Q: The target is a DUF551 domain-containing protein from Morganella morganii, possibly just one domain of it, with this sequence: MNTNMVRLRKDTAPGRPEFAADCRTRHRQKEMKMEWIKCSEKMPEDRSGVLLWDADIEEVISGHYSHKTQLFYHHGHLIENEITHWCMPPQPPDGG

The starting antibody Fv is: VH: QVQLQQPGTELVKPGASVKLSCKASGYTDDKVYMHWVKQRPGQGLEWIGHILPRTGRTNYNEKFKRMATLTVDKSSSTAYMQLSSLTSEDSAVYYCARSNDTFLSTLIYWGQGTSVTVSS VL: EIQMTQTTSSLSASLGDRVTISCRASQDIDKYLNWYQQKPDGTVKLLIYYASKLQSGVPSRFSGSGSGTDYSLTISNLEQEDIATYFCQQDLSRTKTFGGGTKLEIK

Predicted starting complex, target first:
Amino acid sequence: MNTNMVRLRKDTAPGRPEFAADCRTRHRQKEMKMEWIKCSEKMPEDRSGVLLWDADIEEVISGHYSHKTQLFYHHGHLIENEITHWCMPPQPPDGG
Amino acid sequence: QVQLQQPGTELVKPGASVKLSCKASGYTDDKVYMHWVKQRPGQGLEWIGHILPRTGRTNYNEKFKRMATLTVDKSSSTAYMQLSSLTSEDSAVYYCARSNDTFLSTLIYWGQGTSVTVSS
Amino acid sequence: EIQMTQTTSSLSASLGDRVTISCRASQDIDKYLNWYQQKPDGTVKLLIYYASKLQSGVPSRFSGSGSGTDYSLTISNLEQEDIATYFCQQDLSRTKTFGGGTKLEIK
Repeated sequence: MNTNMVRLRKDTAPGRPEFAADCRTRHRQKEMKMEWIKCSEKMPEDRSGVLLWDADIEEVISGHYSHKTQLFYHHGHLIENEITHWCMPPQPPDGG
Repeated sequence: QVQLQQPGTELVKPGASVKLSCKASGYTDDKVYMHWVKQRPGQGLEWIGHILPRTGRTNYNEKFKRMATLTVDKSSSTAYMQLSSLTSEDSAVYYCARSNDTFLSTLIYWGQGTSVTVSS
Repeated sequence: EIQMTQTTSSLSASLGDRVTISCRASQDIDKYLNWYQQKPDGTVKLLIYYASKLQSGVPSRFSGSGSGTDYSLTISNLEQEDIATYFCQQDLSRTKTFGGGTKLEIK
């Protein structure tokens, strides 16, 4: 297994090359991978900033979910489109 | 740069149906919702519903679900709203409106409105 | 559904004045509140979205404020072109609802 730091399969981006990870003594670490979560199975935490799959336009957008309204929002706007999946965004880059 | 063209007036008899048009020109994107809004004379605005041209997906205000039907003809960039079983309470100006962004809800571009008069 | 109330239906002011138009929602709408201007000829224009964000091309003499259930639109330094009816509209829910409007007249 490689690779599963993060990969978004629906972006059609090229896969990253594999590298041998191991001049090592220890058991290997598992890579984190980003997995889409179906809204039919689980919704995000209330008002948590997440990545959304917009099924109507087939794009990834940012936003949050409101448990009160059961709707998604983006930067002060209601999202009109059908959101079918979400995931947590990656952590900020190191350096800060 | 988006313009929404609506006919100016429609005269209809009680009990009849009317089909209102809204032709988009300029930047026309099938990923942007078209909305419809009613305004009776001297009164406020009521949202009727919207349609996404790309998928035909609609959502309606419950008050209008039984009398309004939204459709779109993508080849002519024209949205339609059919109103059925009209009464005098349906005499109003009907606006189409849309956002300038593909998934957002603000109504930035508005047509001039069609004045519908229902009388015998 | 969320009811929007503009208790002042008509307002008269002089050129150069500052006016404030109020809007109340029947429940907390978390700043998902837009303001529209309708000119006498029927032309409709978005002024403010998300309670306080100015739409592109709208003069800075327009401003919005509020949170929870209480919102206001302020027009500073009134100009003749500001003769219009002003509507608030909640955008928290999919079914959009509008206030009854406040007609602004200039003396």

Where does it sit?

A: The structures and outcomes here come from computation, not measurement. Numbering runs sequentially along each chain; binder residues are marked VH or VL, and all others are the target's. The site includes an acidic stretch from Asp56 to Glu59 and a surface running from Lys68 to Glu82. The VH CDR1 and CDR2 loops face the acidic stretch, VH CDR3 lies along His74 to Asn81, and VL reaches Tyr73 and Gly76. Both chains meet at Glu80. The starting Fv is the first working design.

Q: What's the binding outcome of VH Lys31→Leu, VH Ser105→Asp and VL Ser93→His?

A: A predicted reduction, so the working design stays. VH Leu31 still rests on Ile57 but lacks the lysine's salt bridge to Glu59. VH Asp105 adds a backbone hydrogen bond to Leu78 while placing a negative charge beside Glu80. Both charge changes plausibly suit this acidic surface poorly, outweighing the new contact of VL His93 with Thr69.

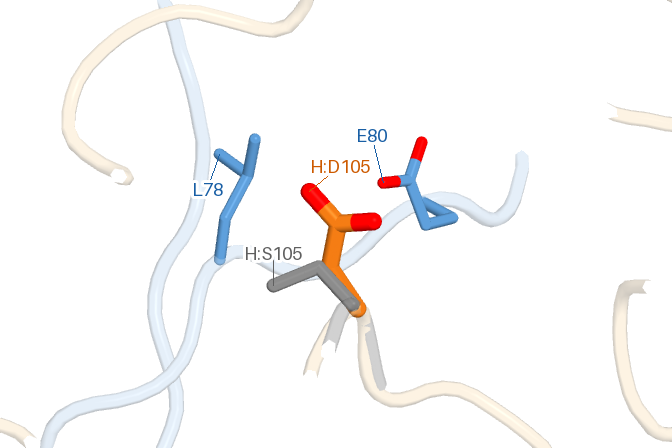
VH Ser105→Asp beside Leu78 and Glu80, with the old side chain gray, the new one orange and target residues blue. Here and below, any dashes link polar atoms that lie close in one sampled model; the discussion ignores those that don't recur across predictions.

Q: Predict the consequence of VH His50→Asn and VL Arg94→Tyr for target engagement.

A: Probably no change, and neither is kept. VH Asn50 still hydrogen-bonds to Glu80, with less packing. VL position 94, in CDR3, trades a salt bridge and hydrogen bond with Glu80 for a ring lying against Leu71, Leu78 and Glu80. VL Lys96 also loses its bridge to Glu80. The new packing may roughly offset the lost charge pairs.

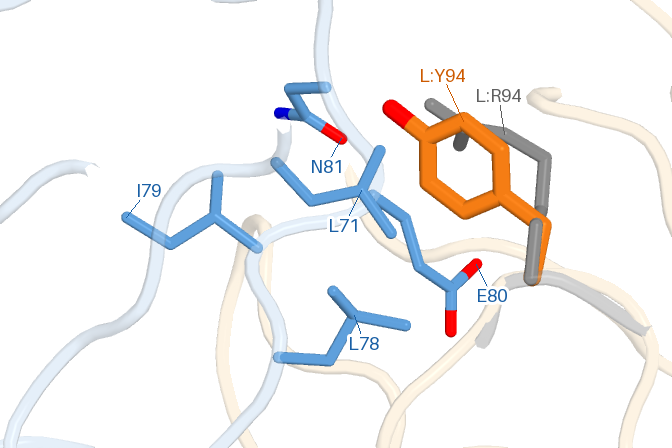
VL Arg94→Tyr near Leu71, Leu78 and Glu80, with the old binder laid onto the new pose.

Q: Suppose VH Arg57→Asn and VL Tyr50→Ser were present. Would this be a poorer binder?

A: No, it is predicted to be about as good, and the working design is unchanged. VH Arg57 forms a salt bridge with Asp56 and reaches the Glu80 backbone; asparagine retains a hydrogen bond to Asp56, which may suffice. VL Ser50, in CDR2, only grazes Gly76, where the tyrosine packs.

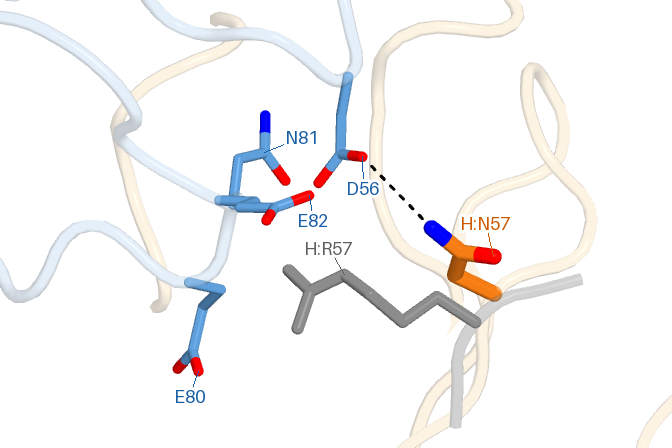
VH Arg57→Asn with Asp56, Glu80, Asn81 and Glu82.

Q: After VH Tyr33→Val, VL Tyr32→Pro and VL Lys96→Arg, does the binder attach better?

A: No, about as before in the model, so these are dropped. VH Val33 touches Glu80 without the tyrosine's hydrogen bond to its backbone, and VL Arg96 preserves the Glu80 salt bridge. VL Pro32, in CDR1, gives up most of the ring's packing on Tyr73, Gly76 and His77. Small gains near Asp56 and Asn81 don't clearly explain why that is tolerated.

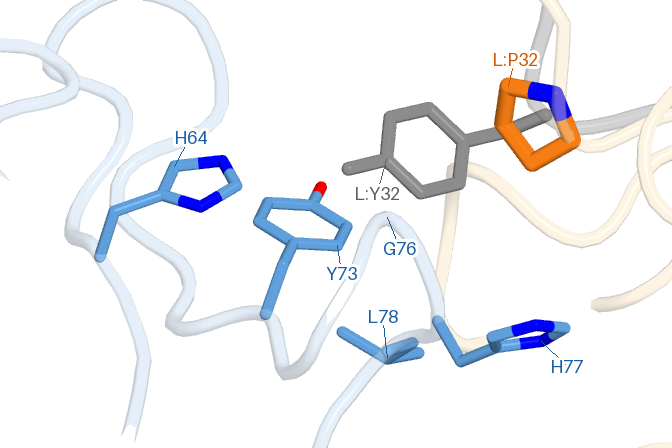
VL Tyr32→Pro facing Tyr73, Gly76 and His77.

Q: Describe how the variant with VH His50→Arg and VL Arg94→Phe binds compared with the working design.

A: It is predicted to bind more tightly and becomes the working design. VH Arg50 replaces the histidine's hydrogen bond with a salt bridge to Glu80 and a bond to its backbone. VL Phe94 gives up its predecessor's bridge and covers Leu71, Leu78 and Glu80. The similar asparagine and tyrosine pair brings no gain, so the benefit may lie in adding an aromatic ring while supplying positive charge from VH.

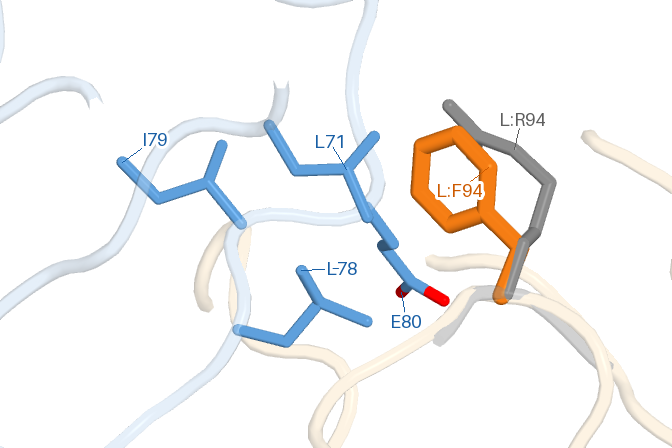
VL Arg94→Phe near Leu71, Leu78 and Glu80, with the old binder laid onto the new pose.

Q: What's the binding outcome of VH Asp29→Glu and VH Arg50→Thr?

A: A predicted reduction, and neither is carried forward. VH position 29 has no steady target contact either way. The likelier cause is VH Thr50, which is short and neutral and hardly reaches Glu80, losing the arginine's salt bridge and hydrogen bond.

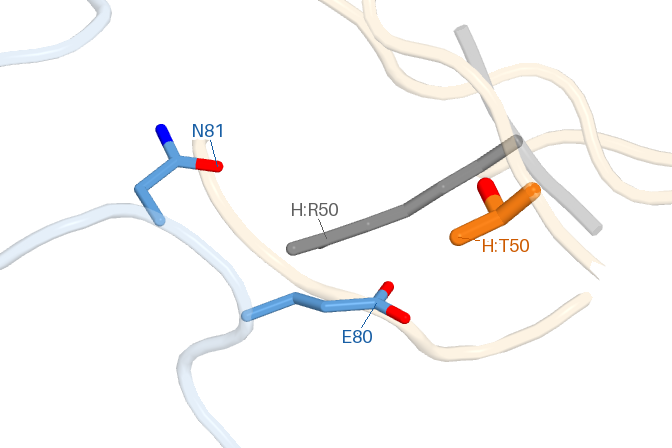
VH Arg50→Thr beside Glu80 and Asn81.

Q: Predict the consequence of VH Leu104→Glu and VL Phe94→Ile for target engagement.

A: Probably weaker engagement, so both are discarded. VH Glu104 keeps the leucine's contact with His77 but loses His74, and adds an acid near an already acidic site. VL Ile94 only brushes the leucines that the phenylalanine covers. Either could account for the decline.

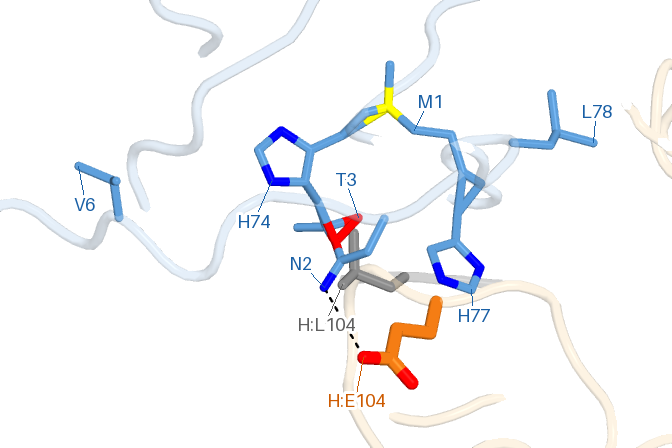
VH Leu104→Glu near His74, His77 and Leu78.

Q: Suppose VL Tyr49→Gly and VL Asp91→Ser were present. Would this be a poorer binder?

A: Yes, the prediction is a poorer one, and the working design stands. VL Tyr49 is a framework residue whose ring rests on His77. Glycine removes that contact, and VH Thr106 also stops packing there. VL position 91 only skims Tyr73 and Leu78 with either side chain, so the missing ring is the likelier cause.

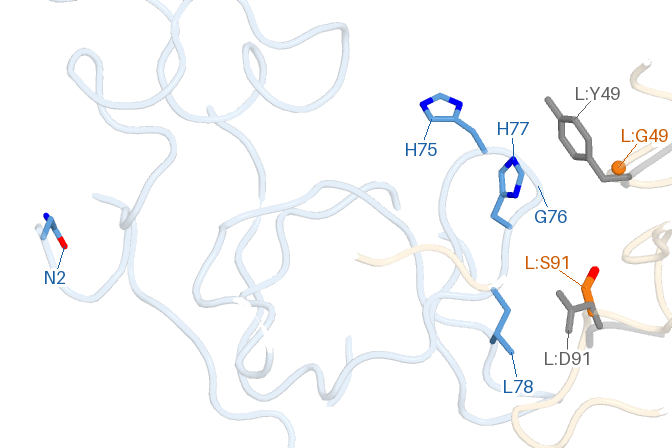
VL Tyr49→Gly and VL Asp91→Ser with Gly76, His77 and Leu78.

Q: After VH Asp101→Val and VL Lys31→Leu, does the binder attach better?

A: Yes, it is predicted to attach better, and both join the working design. Neither position touches the target steadily, before or after. Elsewhere, VH Ser105 gains a hydrogen bond to the Leu78 backbone and packs on Glu80, while other hydrogen bonds to Asp56 and Glu80 disappear. An effect on loop shape is possible, but the contacts don't explain the gain.

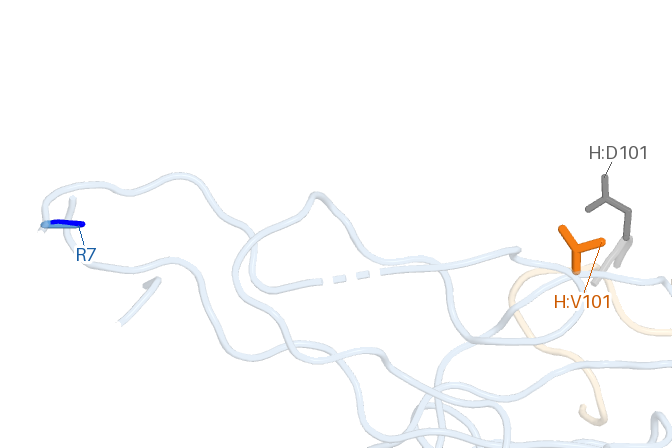
VH Asp101→Val with the target's Arg7.

Q: Describe how the variant with VH Arg57→Val and VL Asp28→Asn binds compared with the working design.

A: It is predicted to bind far more weakly and is set aside. VH Arg57 now bridges Asp56 and Glu82, whereas valine makes no steady contact. VL position 28 is only marginally in touch with Lys68 either way. Since asparagine at VH position 57 is tolerated earlier, the problem may be losing every polar link to Asp56, rather than charge alone.

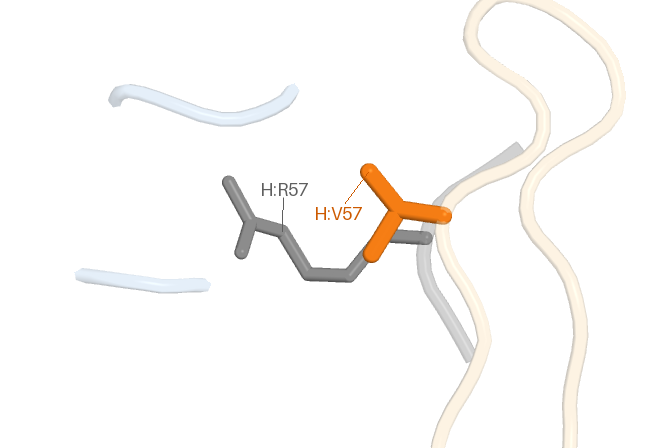
VH Arg57→Val, with the old binder laid onto the new pose and no target residue close enough to draw.

Q: What's the binding outcome of VH Ser105→Ala and VL Phe94→Ser?

A: A predicted reduction, leaving the working design as it is. VH Ala105 preserves packing on Leu78 and Glu80, and bonds to Leu78 through its backbone in place of the serine hydroxyl. Small, polar VL Ser94 leaves Leu71 and Leu78 largely uncovered, which looks like the larger loss.

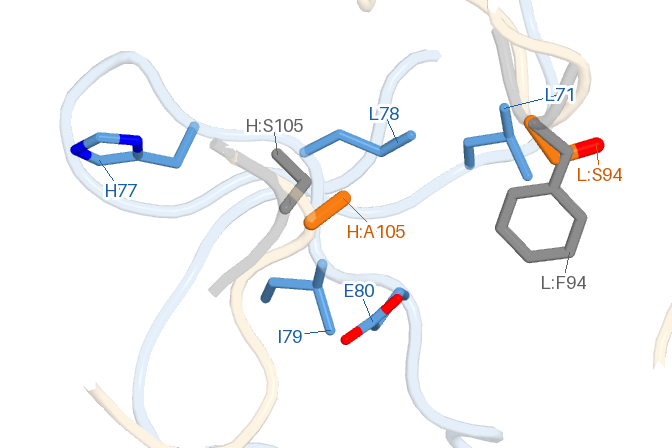
VL Phe94→Ser and VH Ser105→Ala with Leu71, Leu78 and Glu80.

Q: Predict the consequence of VH Thr102→Ser and VL Tyr32→Leu for target engagement.

A: Probably much weaker engagement, and neither is retained. VH position 102 goes from grazing His74 and His77 to making a backbone hydrogen bond with Asn81. VL Leu32 keeps Tyr73 but loses Gly76 and His77, and VL Leu92 stops packing on Tyr73. That thinner coverage may matter, though the earlier tolerance of proline means losing the ring is not a complete explanation.

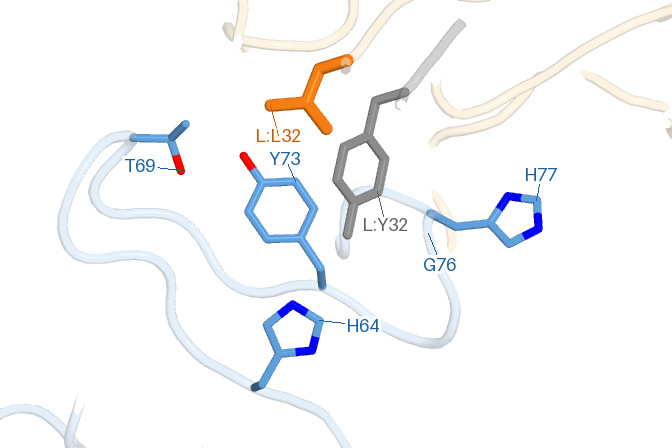
VL Tyr32→Leu facing Tyr73, Gly76 and His77.

Q: Suppose VH Tyr33→Asn, VH His35→Asn and VH Leu104→Arg were present. Would this be a poorer binder?

A: No, a better one by prediction, and all three enter the working design. VH Asn33 replaces packing on Glu80 with hydrogen bonds to Glu80 and Asn81, while VH Asn35 loses the histidine's bond to Glu80. VH Arg104 keeps His74 and His77 and extends to Ile61. Its length and charge may suit this acidic site, although it forms no salt bridge and no mutation can be credited alone.

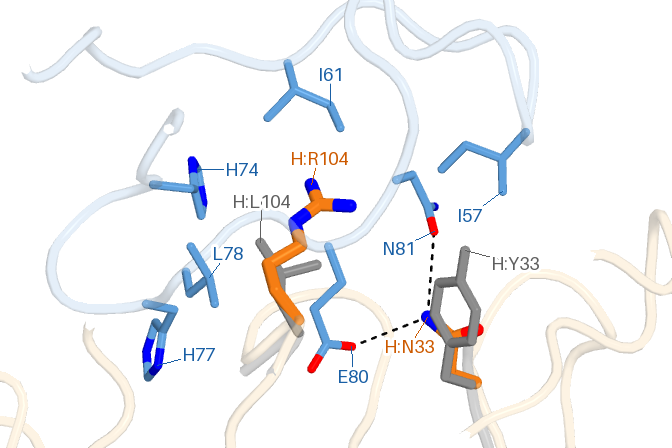
VH Leu104→Arg and VH Tyr33→Asn with Ile61, His74, His77, Glu80 and Asn81.

Q: After VH Leu52→Tyr and VH Thr106→His, does the binder attach better?

A: No, it is predicted to attach far less well, so both are dropped. VH Tyr52 keeps the leucine's packing on Asp56 and Ile57 and adds a hydrogen bond to the Asp56 backbone. VH His106 bonds to His77 as the threonine does. However, VH Lys31, VH Arg54 and VH Thr55 lose packing along the acidic stretch. The bulkier ring may displace its neighbours, but the size of the drop is not well explained.

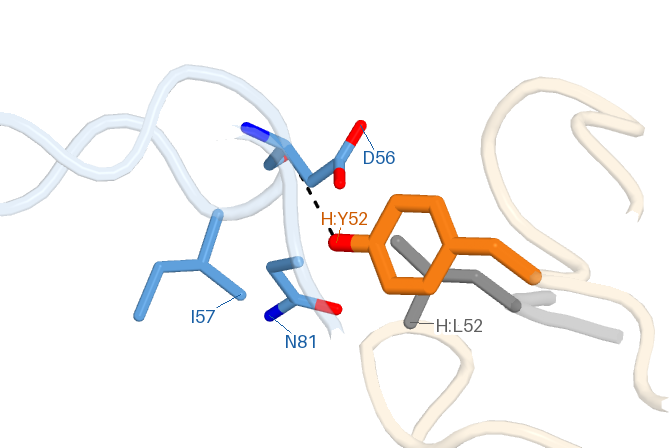
VH Leu52→Tyr with Asp56, Ile57 and Asn81.

Q: Describe how the variant with VH Lys31→Leu, VH Leu52→Lys and VL Tyr32→Thr binds compared with the working design.

A: It is predicted to bind much more weakly, and none is kept. VH Leu31 again loses the Glu59 salt bridge. VH Lys52 gains a hydrogen bond to Asn81 but leaves Ile57, and its CDR2 neighbours lose packing too. VL Thr32 retains only a faint touch on Gly76. Losses on both chains probably add up.

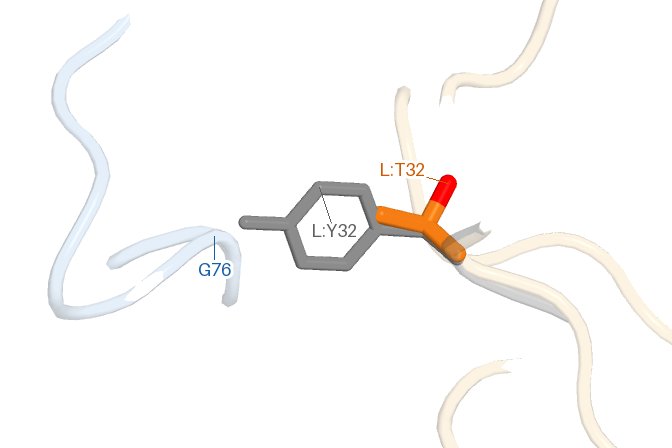
VL Tyr32→Thr near Gly76, with the old binder laid onto the new pose.

Q: What's the binding outcome of VH Asn59→Thr, VL Tyr32→Arg and VL Phe94→Ile?

A: A predicted reduction, so the working design holds. VH Thr59 loses only a slight contact with Glu80. VL Arg32 packs on Tyr73 and Gly76 and bonds to the Gly76 backbone, but loses His77 and brings positive charge near Arg47. VL Ile94 retains only Leu71 from the phenylalanine's patch. Repulsion and reduced packing are both plausible causes.

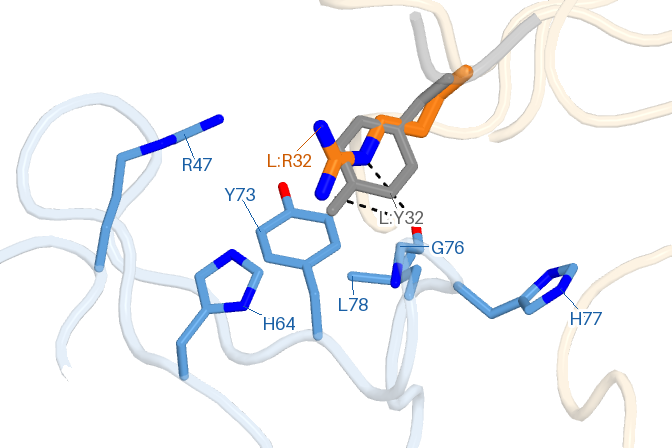
VL Tyr32→Arg with Arg47, Tyr73, Gly76 and His77.

Q: Which design is best overall?

A: The one carrying VH Tyr33→Asn, VH His35→Asn, VH His50→Arg, VH Asp101→Val, VH Leu104→Arg, VL Lys31→Leu and VL Arg94→Phe. It is predicted to bind far better than the start, with a confidently modelled interface. Its sequence is: VH: QVQLQQPGTELVKPGASVKLSCKASGYTDDKVNMNWVKQRPGQGLEWIGRILPRTGRTNYNEKFKRMATLTVDKSSSTAYMQLSSLTSEDSAVYYCARSNVTFRSTLIYWGQGTSVTVSS VL: EIQMTQTTSSLSASLGDRVTISCRASQDIDLYLNWYQQKPDGTVKLLIYYASKLQSGVPSRFSGSGSGTDYSLTISNLEQEDIATYFCQQDLSFTKTFGGGTKLEIK

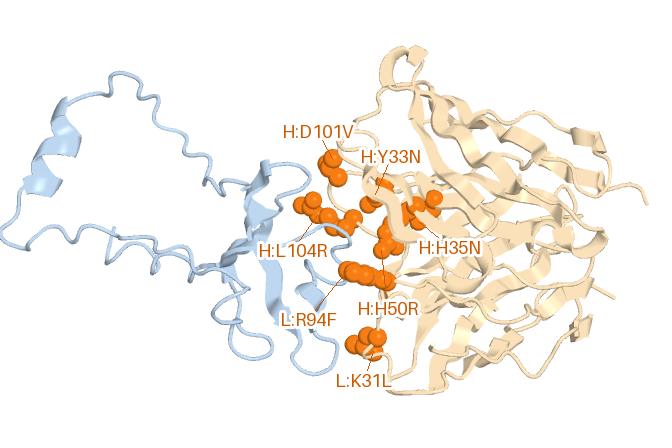
The whole final complex, with the target pale blue, the binder pale orange and side chains that differ from the start as orange spheres.

Q: What does this target want from a binder?

A: The predictions favor positive and hydrogen-bonding groups around Glu80, supplied by VH Arg50, VH Asn33 and VL Lys96, beside an aromatic VL Phe94 covering Leu71 and Leu78. Along the acidic stretch, they favor VH Lys31 against Glu59, a polar partner for Asp56 at VH position 57, and a compact hydrophobic VH Leu52 on Ile57. Around His77, they favor a long VH Arg104, a small VH Ser105 and the rings of VL Tyr49 and VL Tyr32, although one design tolerates losing the latter.

They disfavor acids at VH positions 104 and 105, positive charge near Arg47, non-aromatic replacements for VL Phe94, and bulk or charge at VH position 52. Because the mutations come in groups, these preferences are inferences, best supported where several designs agree.